Designing a minibinder for a Piscirickettsia FliL family protein

The target is a flagellar basal body-associated FliL family protein from Piscirickettsia.

Target sequence: MKKVELKESLGYLEFDPPFTLRFLDASGRYQLLRLDFALAFQPKADYPKLLSKMPEMRHEVLSAIHNFTSNELATTSGRQKLKGELLAKMRKITKPVLKGQGQIKFVLITFMVMQ

Starting binder sequence: MGIYKFEKDGKEKYLFVLTHEFAFVDDEGNILEQFEKEKVNGGLSEEEKRNKLANKIAKKYGFSKDDIKFLS

Predicted complex (target, then binder):
Amino acid sequence: MKKVELKESLGYLEFDPPFTLRFLDASGRYQLLRLDFALAFQPKADYPKLLSKMPEMRHEVLSAIHNFTSNELATTSGRQKLKGELLAKMRKITKPVLKGQGQIKFVLITFMVMQ
Amino acid sequence: MGIYKFEKDGKEKYLFVLTHEFAFVDDEGNILEQFEKEKVNGGLSEEEKRNKLANKIAKKYGFSKDDIKFLS
């Protein structure tokens, strides 16, 4: 059995619908955040295992976003910090179903807009 | 939907074909470029749009056709 070939087949999981939240900015005005999120993982065959954890993963994305201010998320460094925290959380949630063989390679924040 | 893998000199980049957009990223998932599907002009099939964009990115970043694979 050639596990190396399965390990090299990259898959992705797009979170649909996108996340929307309200933030109170530094000037006291409400802003609406939209965030598009996806996971890149290996092997691609693990897709159903990841999908089984979708509700938990969505909850953790919302929770993680709420730990940031709108000003932090408007900066490159704040977005990189959020990205790193999300990767760690997704890995933690999925580790039991991936049984140490599969892995989340990275996460994607493919769209982030505040208005 | 799918992924293009761009690989040259041991370095990897990816073009993700997503529901609303195309995202070109490095091997850590940092966004290098992003394109809304509505702005990648209409009249072409989904496959034609994604192939045209992948070729444009290849030219911009110095990849040849042999450096690119569609992973599905």
């Amino acid at each position: 059995m050639k596990k190396v070939e399965l390990k090299e087949s990259l898959g992705y999981l797009e979170f649909d619908p996108p996340f929307t939240l309200r933030f109170l900015d530094a000037s006291g005005r409400y802003q609406l955040l939209r965030l598009d999120f996806a996971l890149a993982f290996q092997p691609k065959a693990d897709y159903p295992k990841l999908l089984s954890k979708m509700p938990e993963m969505r909850h953790e994305v919302l929770s993680a976003i709420h730990n940031f201010t709108s000003n932090e998320l408007a900066t490159t460094s704040g977005r990189q910090k959020l990205k790193g925290e999300l990767l760690a959380k997704m890995r933690k949630i999925t580790k039991p179903v991936l049984k140490g063989q599969g892995q989340i390679k990275f996460v994607l924040i493919t769209f982030m807009v505040m208005q | 939907m799918g992924i293009y893998k761009f690989e040259k000199d041991g370095k990897e980049k990816y073009l993700f074909v997503l529901t609303h957009e195309f995202a070109f990223v490095d091997d850590e998932g940092n966004i290098l470029e992003q394109f809304e599907k509505e702005k990648v002009n209409g009249g072409l099939s989904e496959e034609e749009k994604r192939n045209k964009l992948a070729n444009k990115i290849a030219k911009k970043y110095g990849f040849s056709k042999d450096d690119i694979k569609f992973l599905s």

All structures and binding effects here are predictions from computer models, not measurements.

Trial 1. Would changing the binder's F to Y at position 16, L to G at 18 and D to G at 27 improve predicted binding?

Result: No, a large setback, with no reliable binding arrangement. Binder strand residue F16 had nestled among target Y12, A40, F106 and L108, while loop residue L18 lay against target Y12, E14 and T110. A hydroxyl in that oily patch could hurt, as could the lost side chains.

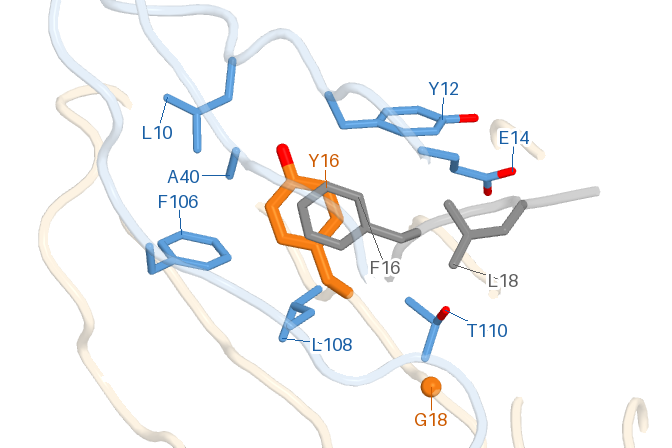
F to Y at 16 and L to G at 18 near target Y12, F106 and L108, with old side chains gray, new ones orange and target residues blue. The close-ups each come from a single predicted structure, whose polar contacts are dashed; a bond that most other predictions lack is treated as absent in the text.

Trial 2. Is K to D at position 65 predicted to improve on the working design?

Result: No, roughly equal. This binder loop position makes no lasting target contact with either charge.

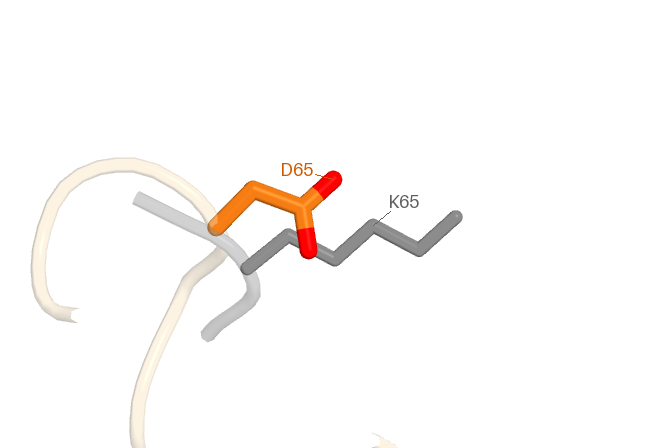
K to D at 65, with no target residue close enough to draw.

Trial 3. With E to D at position 28, is predicted binding tighter, looser or the same?

Result: The same. This binder loop residue hydrogen-bonds to target K83 through its backbone, which a shorter side chain still allows.

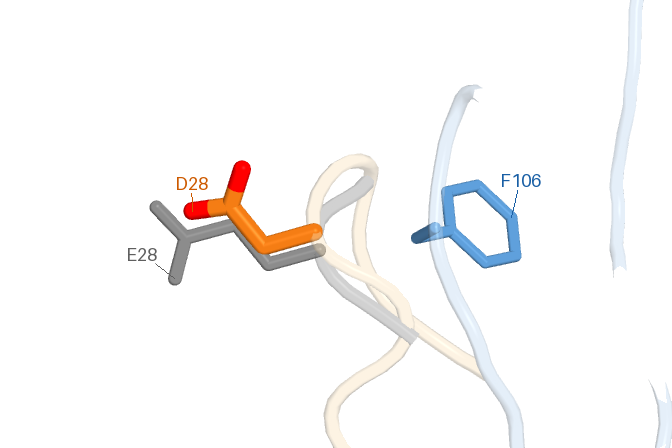
E to D at 28, with target F106.

Trial 4. Do L to Y at position 18, E to W at 28 and Q to L at 34 raise, lower or preserve predicted binding?

Result: They lower it sharply, leaving no dependable model of the complex. Leucine cannot reproduce the hydrogen bond from binder strand residue Q34 to the backbone of target T110, and the new rings may crowd the loops. No single edit can be blamed.

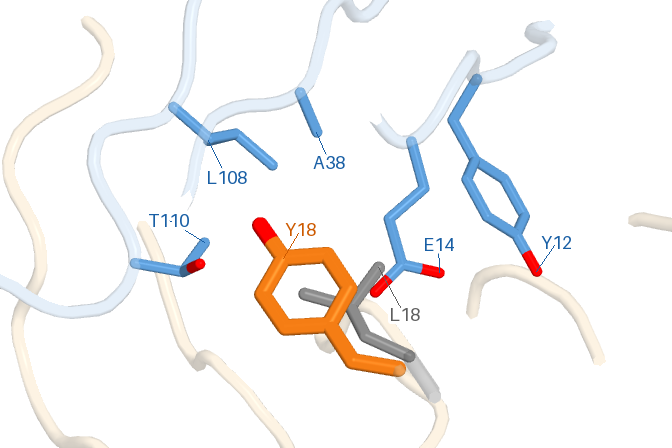
L to Y at 18, overlaid on the earlier pose, near target Y12, E14 and T110.

Trial 5. Would G to S at position 29 give a better predicted binder?

Result: No, a large setback. Binder G29 only grazed target K83, F106, V107 and L108. Serine adds hydrogen bonds to K83 and the V107 backbone and presses against F106, but binder E28 loses its bond to K83. Perhaps this loop needs glycine's small size or backbone freedom; extra contacts alone are no guarantee.

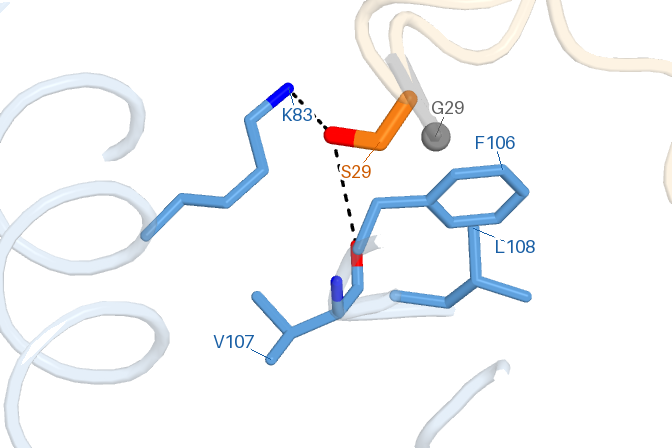
G to S at 29, beside target K83, F106, V107 and L108.

Trial 6. Are V to Y at position 25, Q to V at 34 and S to W at 72 predicted to be an improvement?

Result: No, a long step backward, with no trustworthy placement on the target. Binder strand residue V25 had rested against target F106 and L108, where tyrosine may be too large. The other edits remove side chains that hydrogen-bonded to target T110 and K44, so the cause is unresolved.

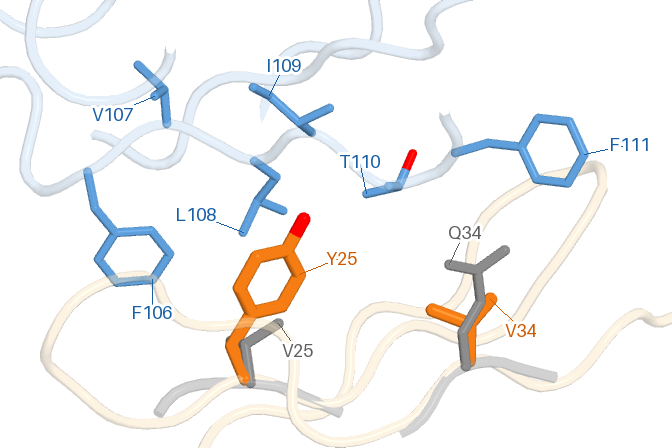
V to Y at 25 and Q to V at 34, overlaid on the earlier pose, near target F106, L108 and T110.

Trial 7. Does M to Q at position 1 make predicted binding tighter, looser or the same?

Result: The same. Either residue at the binder's tip only brushes target Y12.

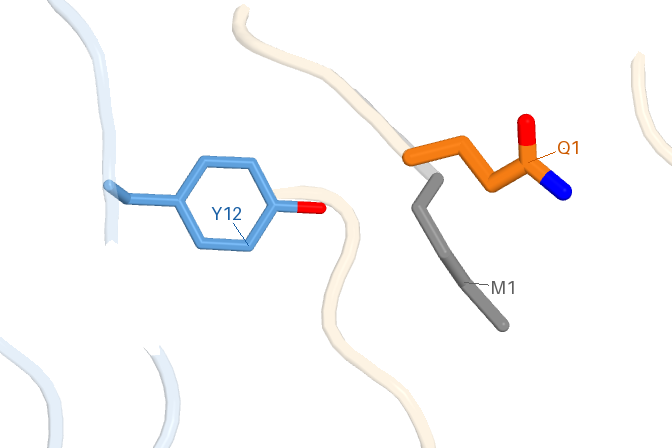
M to Q at 1, beside target Y12.

Trial 8. Does G to S at position 42 raise, lower or preserve predicted binding?

Result: It raises it, and this variant becomes the working design. Neither residue in this binder loop holds a target contact, and binder E21 even loses some packing against target T110. The contacts do not explain the gain.

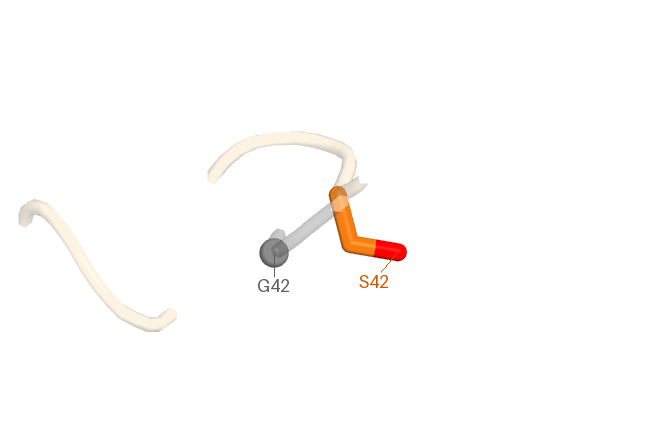
G to S at 42, with no target residue close enough to draw.

Trial 9. Would adding F to S at position 16 improve predicted binding?

Result: No, a large setback, and the binder's placement becomes uncertain. Small, polar serine cannot cover target Y12, A40, F106 and L108 as the ring did. Because this edit comes alone, it points to binder F16 as a hydrophobic anchor.

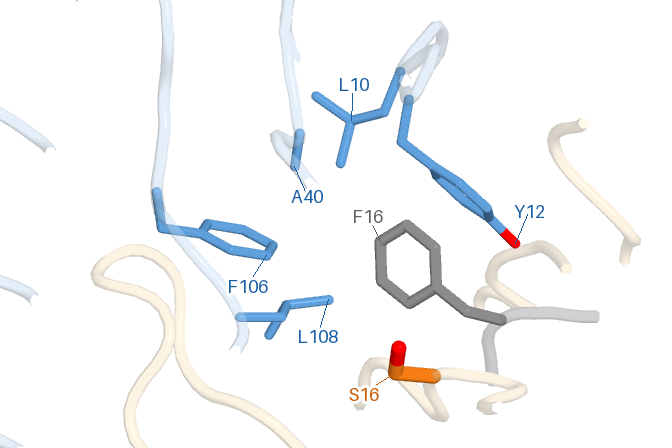
F to S at 16, among target Y12, A40, F106 and L108.

Trial 10. Are F to D at position 16, A to G at 23 and E to A at 28 predicted to beat the working design?

Result: No, a long step backward, without a credible complex. Binder A23 had only skimmed target T110, and binder E28 bonded through its backbone. A charge replacing the anchor ring is the likeliest cause, though it is not isolated.

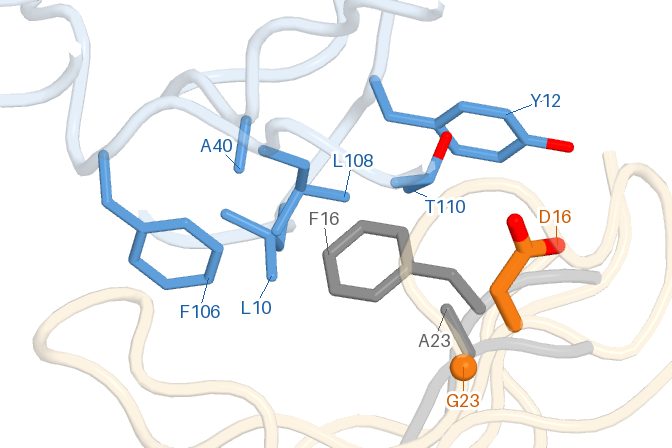
F to D at 16 and A to G at 23, overlaid on the earlier pose, near target Y12, F106 and T110.

Trial 11. With F to Y at position 16, D to G at 26 and I to V at 31, is predicted binding tighter, looser or the same?

Result: Much looser, with no convincing fit. Binder loop residues D26 and I31 had made only light contact, D26 with target F106 and I31 with target I109 and T110. Tyrosine at 16 again accompanies a large loss, suggesting that its hydroxyl is unwelcome, although it always comes with other edits.

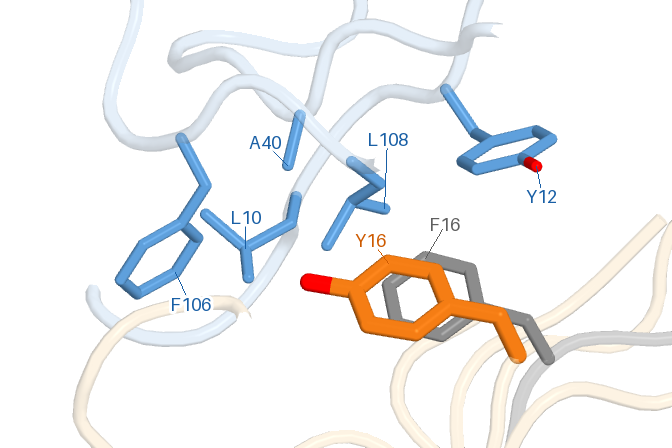
F to Y at 16, among target Y12, A40, F106 and L108.

Trial 12. Does V to N at position 17 raise, lower or preserve predicted binding?

Result: It preserves it, and the edit is not kept. This binder strand position hydrogen-bonds to target Y12 through its backbone, which asparagine does too. Binder E21 loses its bond to target T110 at no evident cost.

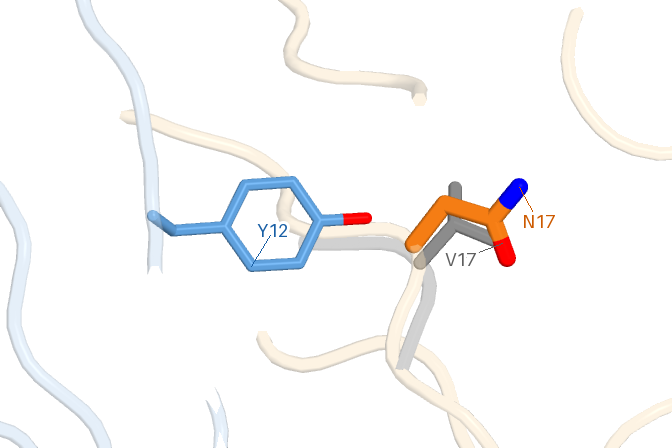
V to N at 17, beside target Y12.

Trial 13. Would E to L at position 21, G to F at 29 and S to R at 72 improve predicted binding?

Result: No, a large setback, and the models give no dependable arrangement. Binder E21 had hydrogen-bonded to target T110, and binder S72 had grazed target K44, which arginine might repel. Since even serine was costly at 29, a ring there is a strong suspect.

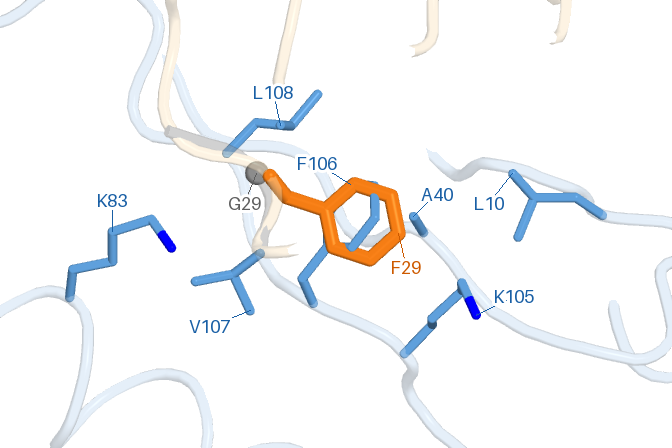
G to F at 29, overlaid on the earlier pose, near target K83, F106 and L108.

Trial 14. Are G to K at position 2, A to V at 23 and S to P at 72 predicted to improve on the working design?

Result: Yes, an improvement, and all three are carried forward. Binder K2 keeps the backbone bond to target Y12, and binder V23 still skims target T110. At the binder's ends, P72 gains a backbone hydrogen bond to target K44, while M1 settles against target G11, K44 and Y47. Better-seated ends may explain the gain, but no edit earns the credit alone.

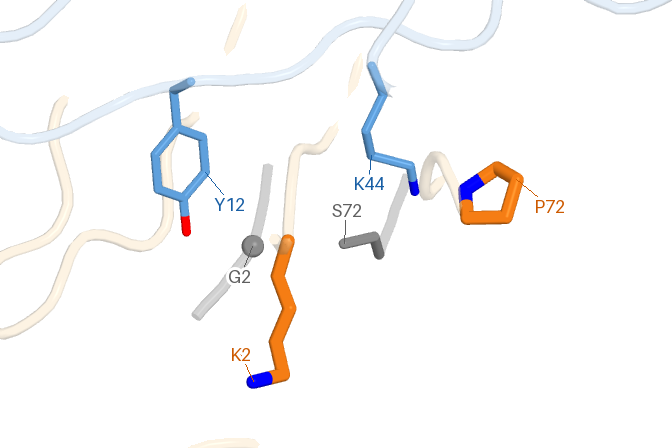
S to P at 72 and G to K at 2, with target Y12 and K44.

Trial 15. With Y to F at position 14, V to N at 17 and E to P at 36, is predicted binding tighter, looser or the same?

Result: Looser. Binder F14 lies against target L10 and F106 as tyrosine did, N17 keeps its backbone bond, and position 36 stays out of contact. Elsewhere, binder K2 loses its bond to target Y12, and binder E21 and I31 lose their hold on target T110. Proline may disturb its strand.

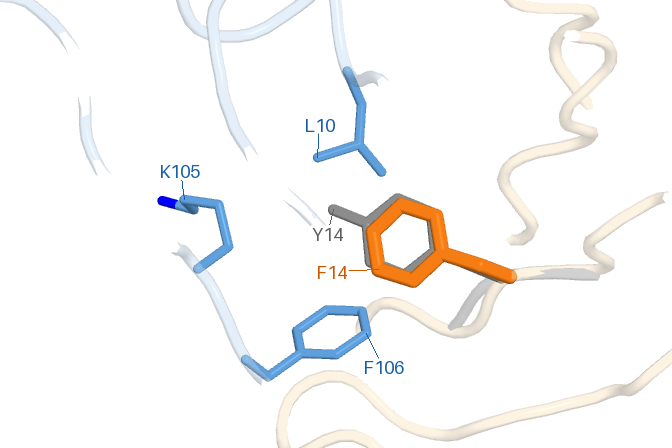
Y to F at 14, near target L10, K105 and F106.

Trial 16. Do Y to F at position 14, V to N at 17 and N to K at 55 raise, lower or preserve predicted binding?

Result: They lower it sharply. The binder sits differently, and its positions 14 and 17 lose their target contacts. Position 55, in the binder's helix, makes no lasting contact before or after, so any effect it has is probably indirect.

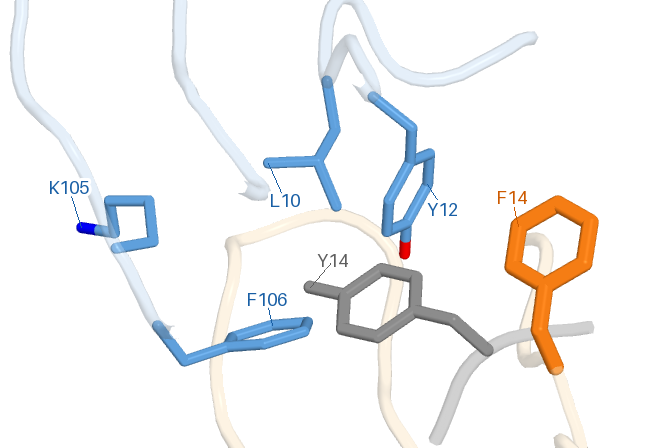
Y to F at 14, near target L10, Y12 and F106.

Trial 17. Would F to L at position 70 improve predicted binding?

Result: No, a lateral change. Neither side chain on this binder strand engages the target. Binder K2 loses its bond to target Y12 here too, so that loss need not be costly.

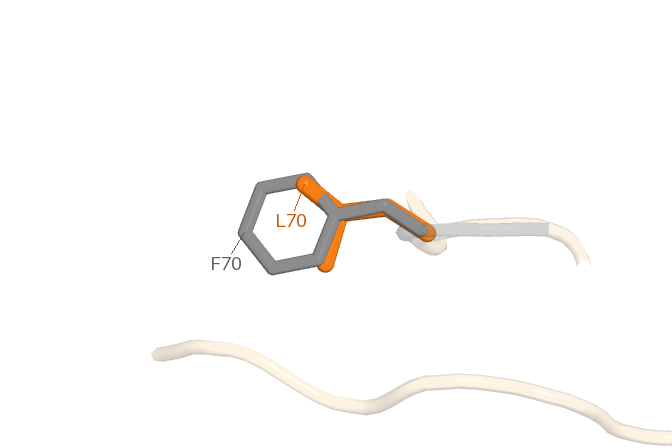
F to L at 70, with no target residue close enough to draw.

Trial 18. Are Y to F at position 14, V to N at 17 and E to Q at 21 predicted to be an improvement?

Result: No, a step backward. Binder Q21 removes a like-charge pairing with target D36 but gives up the hydrogen bond to target T110. Binder F14 and N17 keep their contacts, while K2 loses its bond and L71 gains contact with target E8. Every variant combining F14 and N17 fares worse, whereas N17 alone was neutral in an earlier design. The tyrosine hydroxyl may therefore matter, though the contacts do not show why.

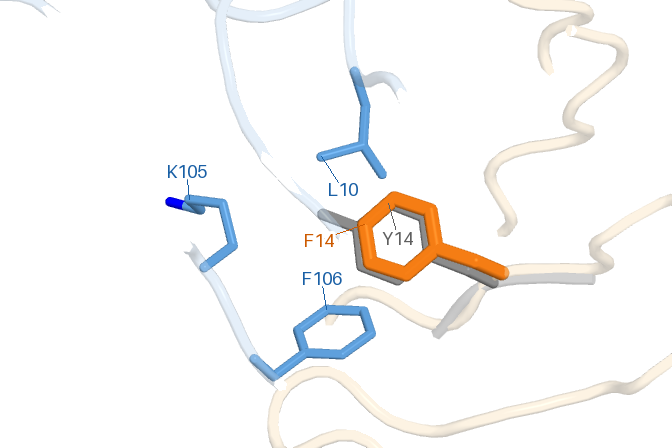
Y to F at 14, near target L10, K105 and F106.

The best design comes from trial 14 and is predicted to bind better than the start, with a confidently modelled interface. It carries G to K at position 2, A to V at 23, G to S at 42 and S to P at 72.

Final binder sequence: MKIYKFEKDGKEKYLFVLTHEFVFVDDEGNILEQFEKEKVNSGLSEEEKRNKLANKIAKKYGFSKDDIKFLP

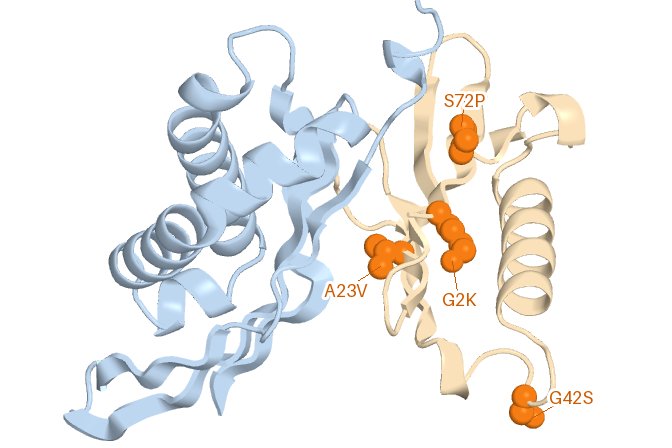
The final complex, target pale blue and binder pale orange, with side chains that differ from the start as orange spheres.

The predictions favor a binder that covers the target's hydrophobic strand surface at L10, Y12, A40, F106 and L108. Phenylalanine at binder position 16 is the best-supported anchor, flanked by tyrosine at 14 and aliphatic I3, L18 and V25. Binder positions 2, 17, 19, 28 and 72 supply backbone hydrogen bonds to target Y12, E14, K83 and K44, and the side chains at 17 and 28 have some latitude. Around these, the best model has polar binder T19 meeting target E14, N30 meeting Q80, E21 and Q34 meeting T110, and K69 forming a salt bridge with E8.

The predictions also favor glycine at binder position 29, serine at 42, and K2, V23 and P72 as a set. They argue against small or polar replacements at 16, adding a side chain at 29, and combining F14 with N17.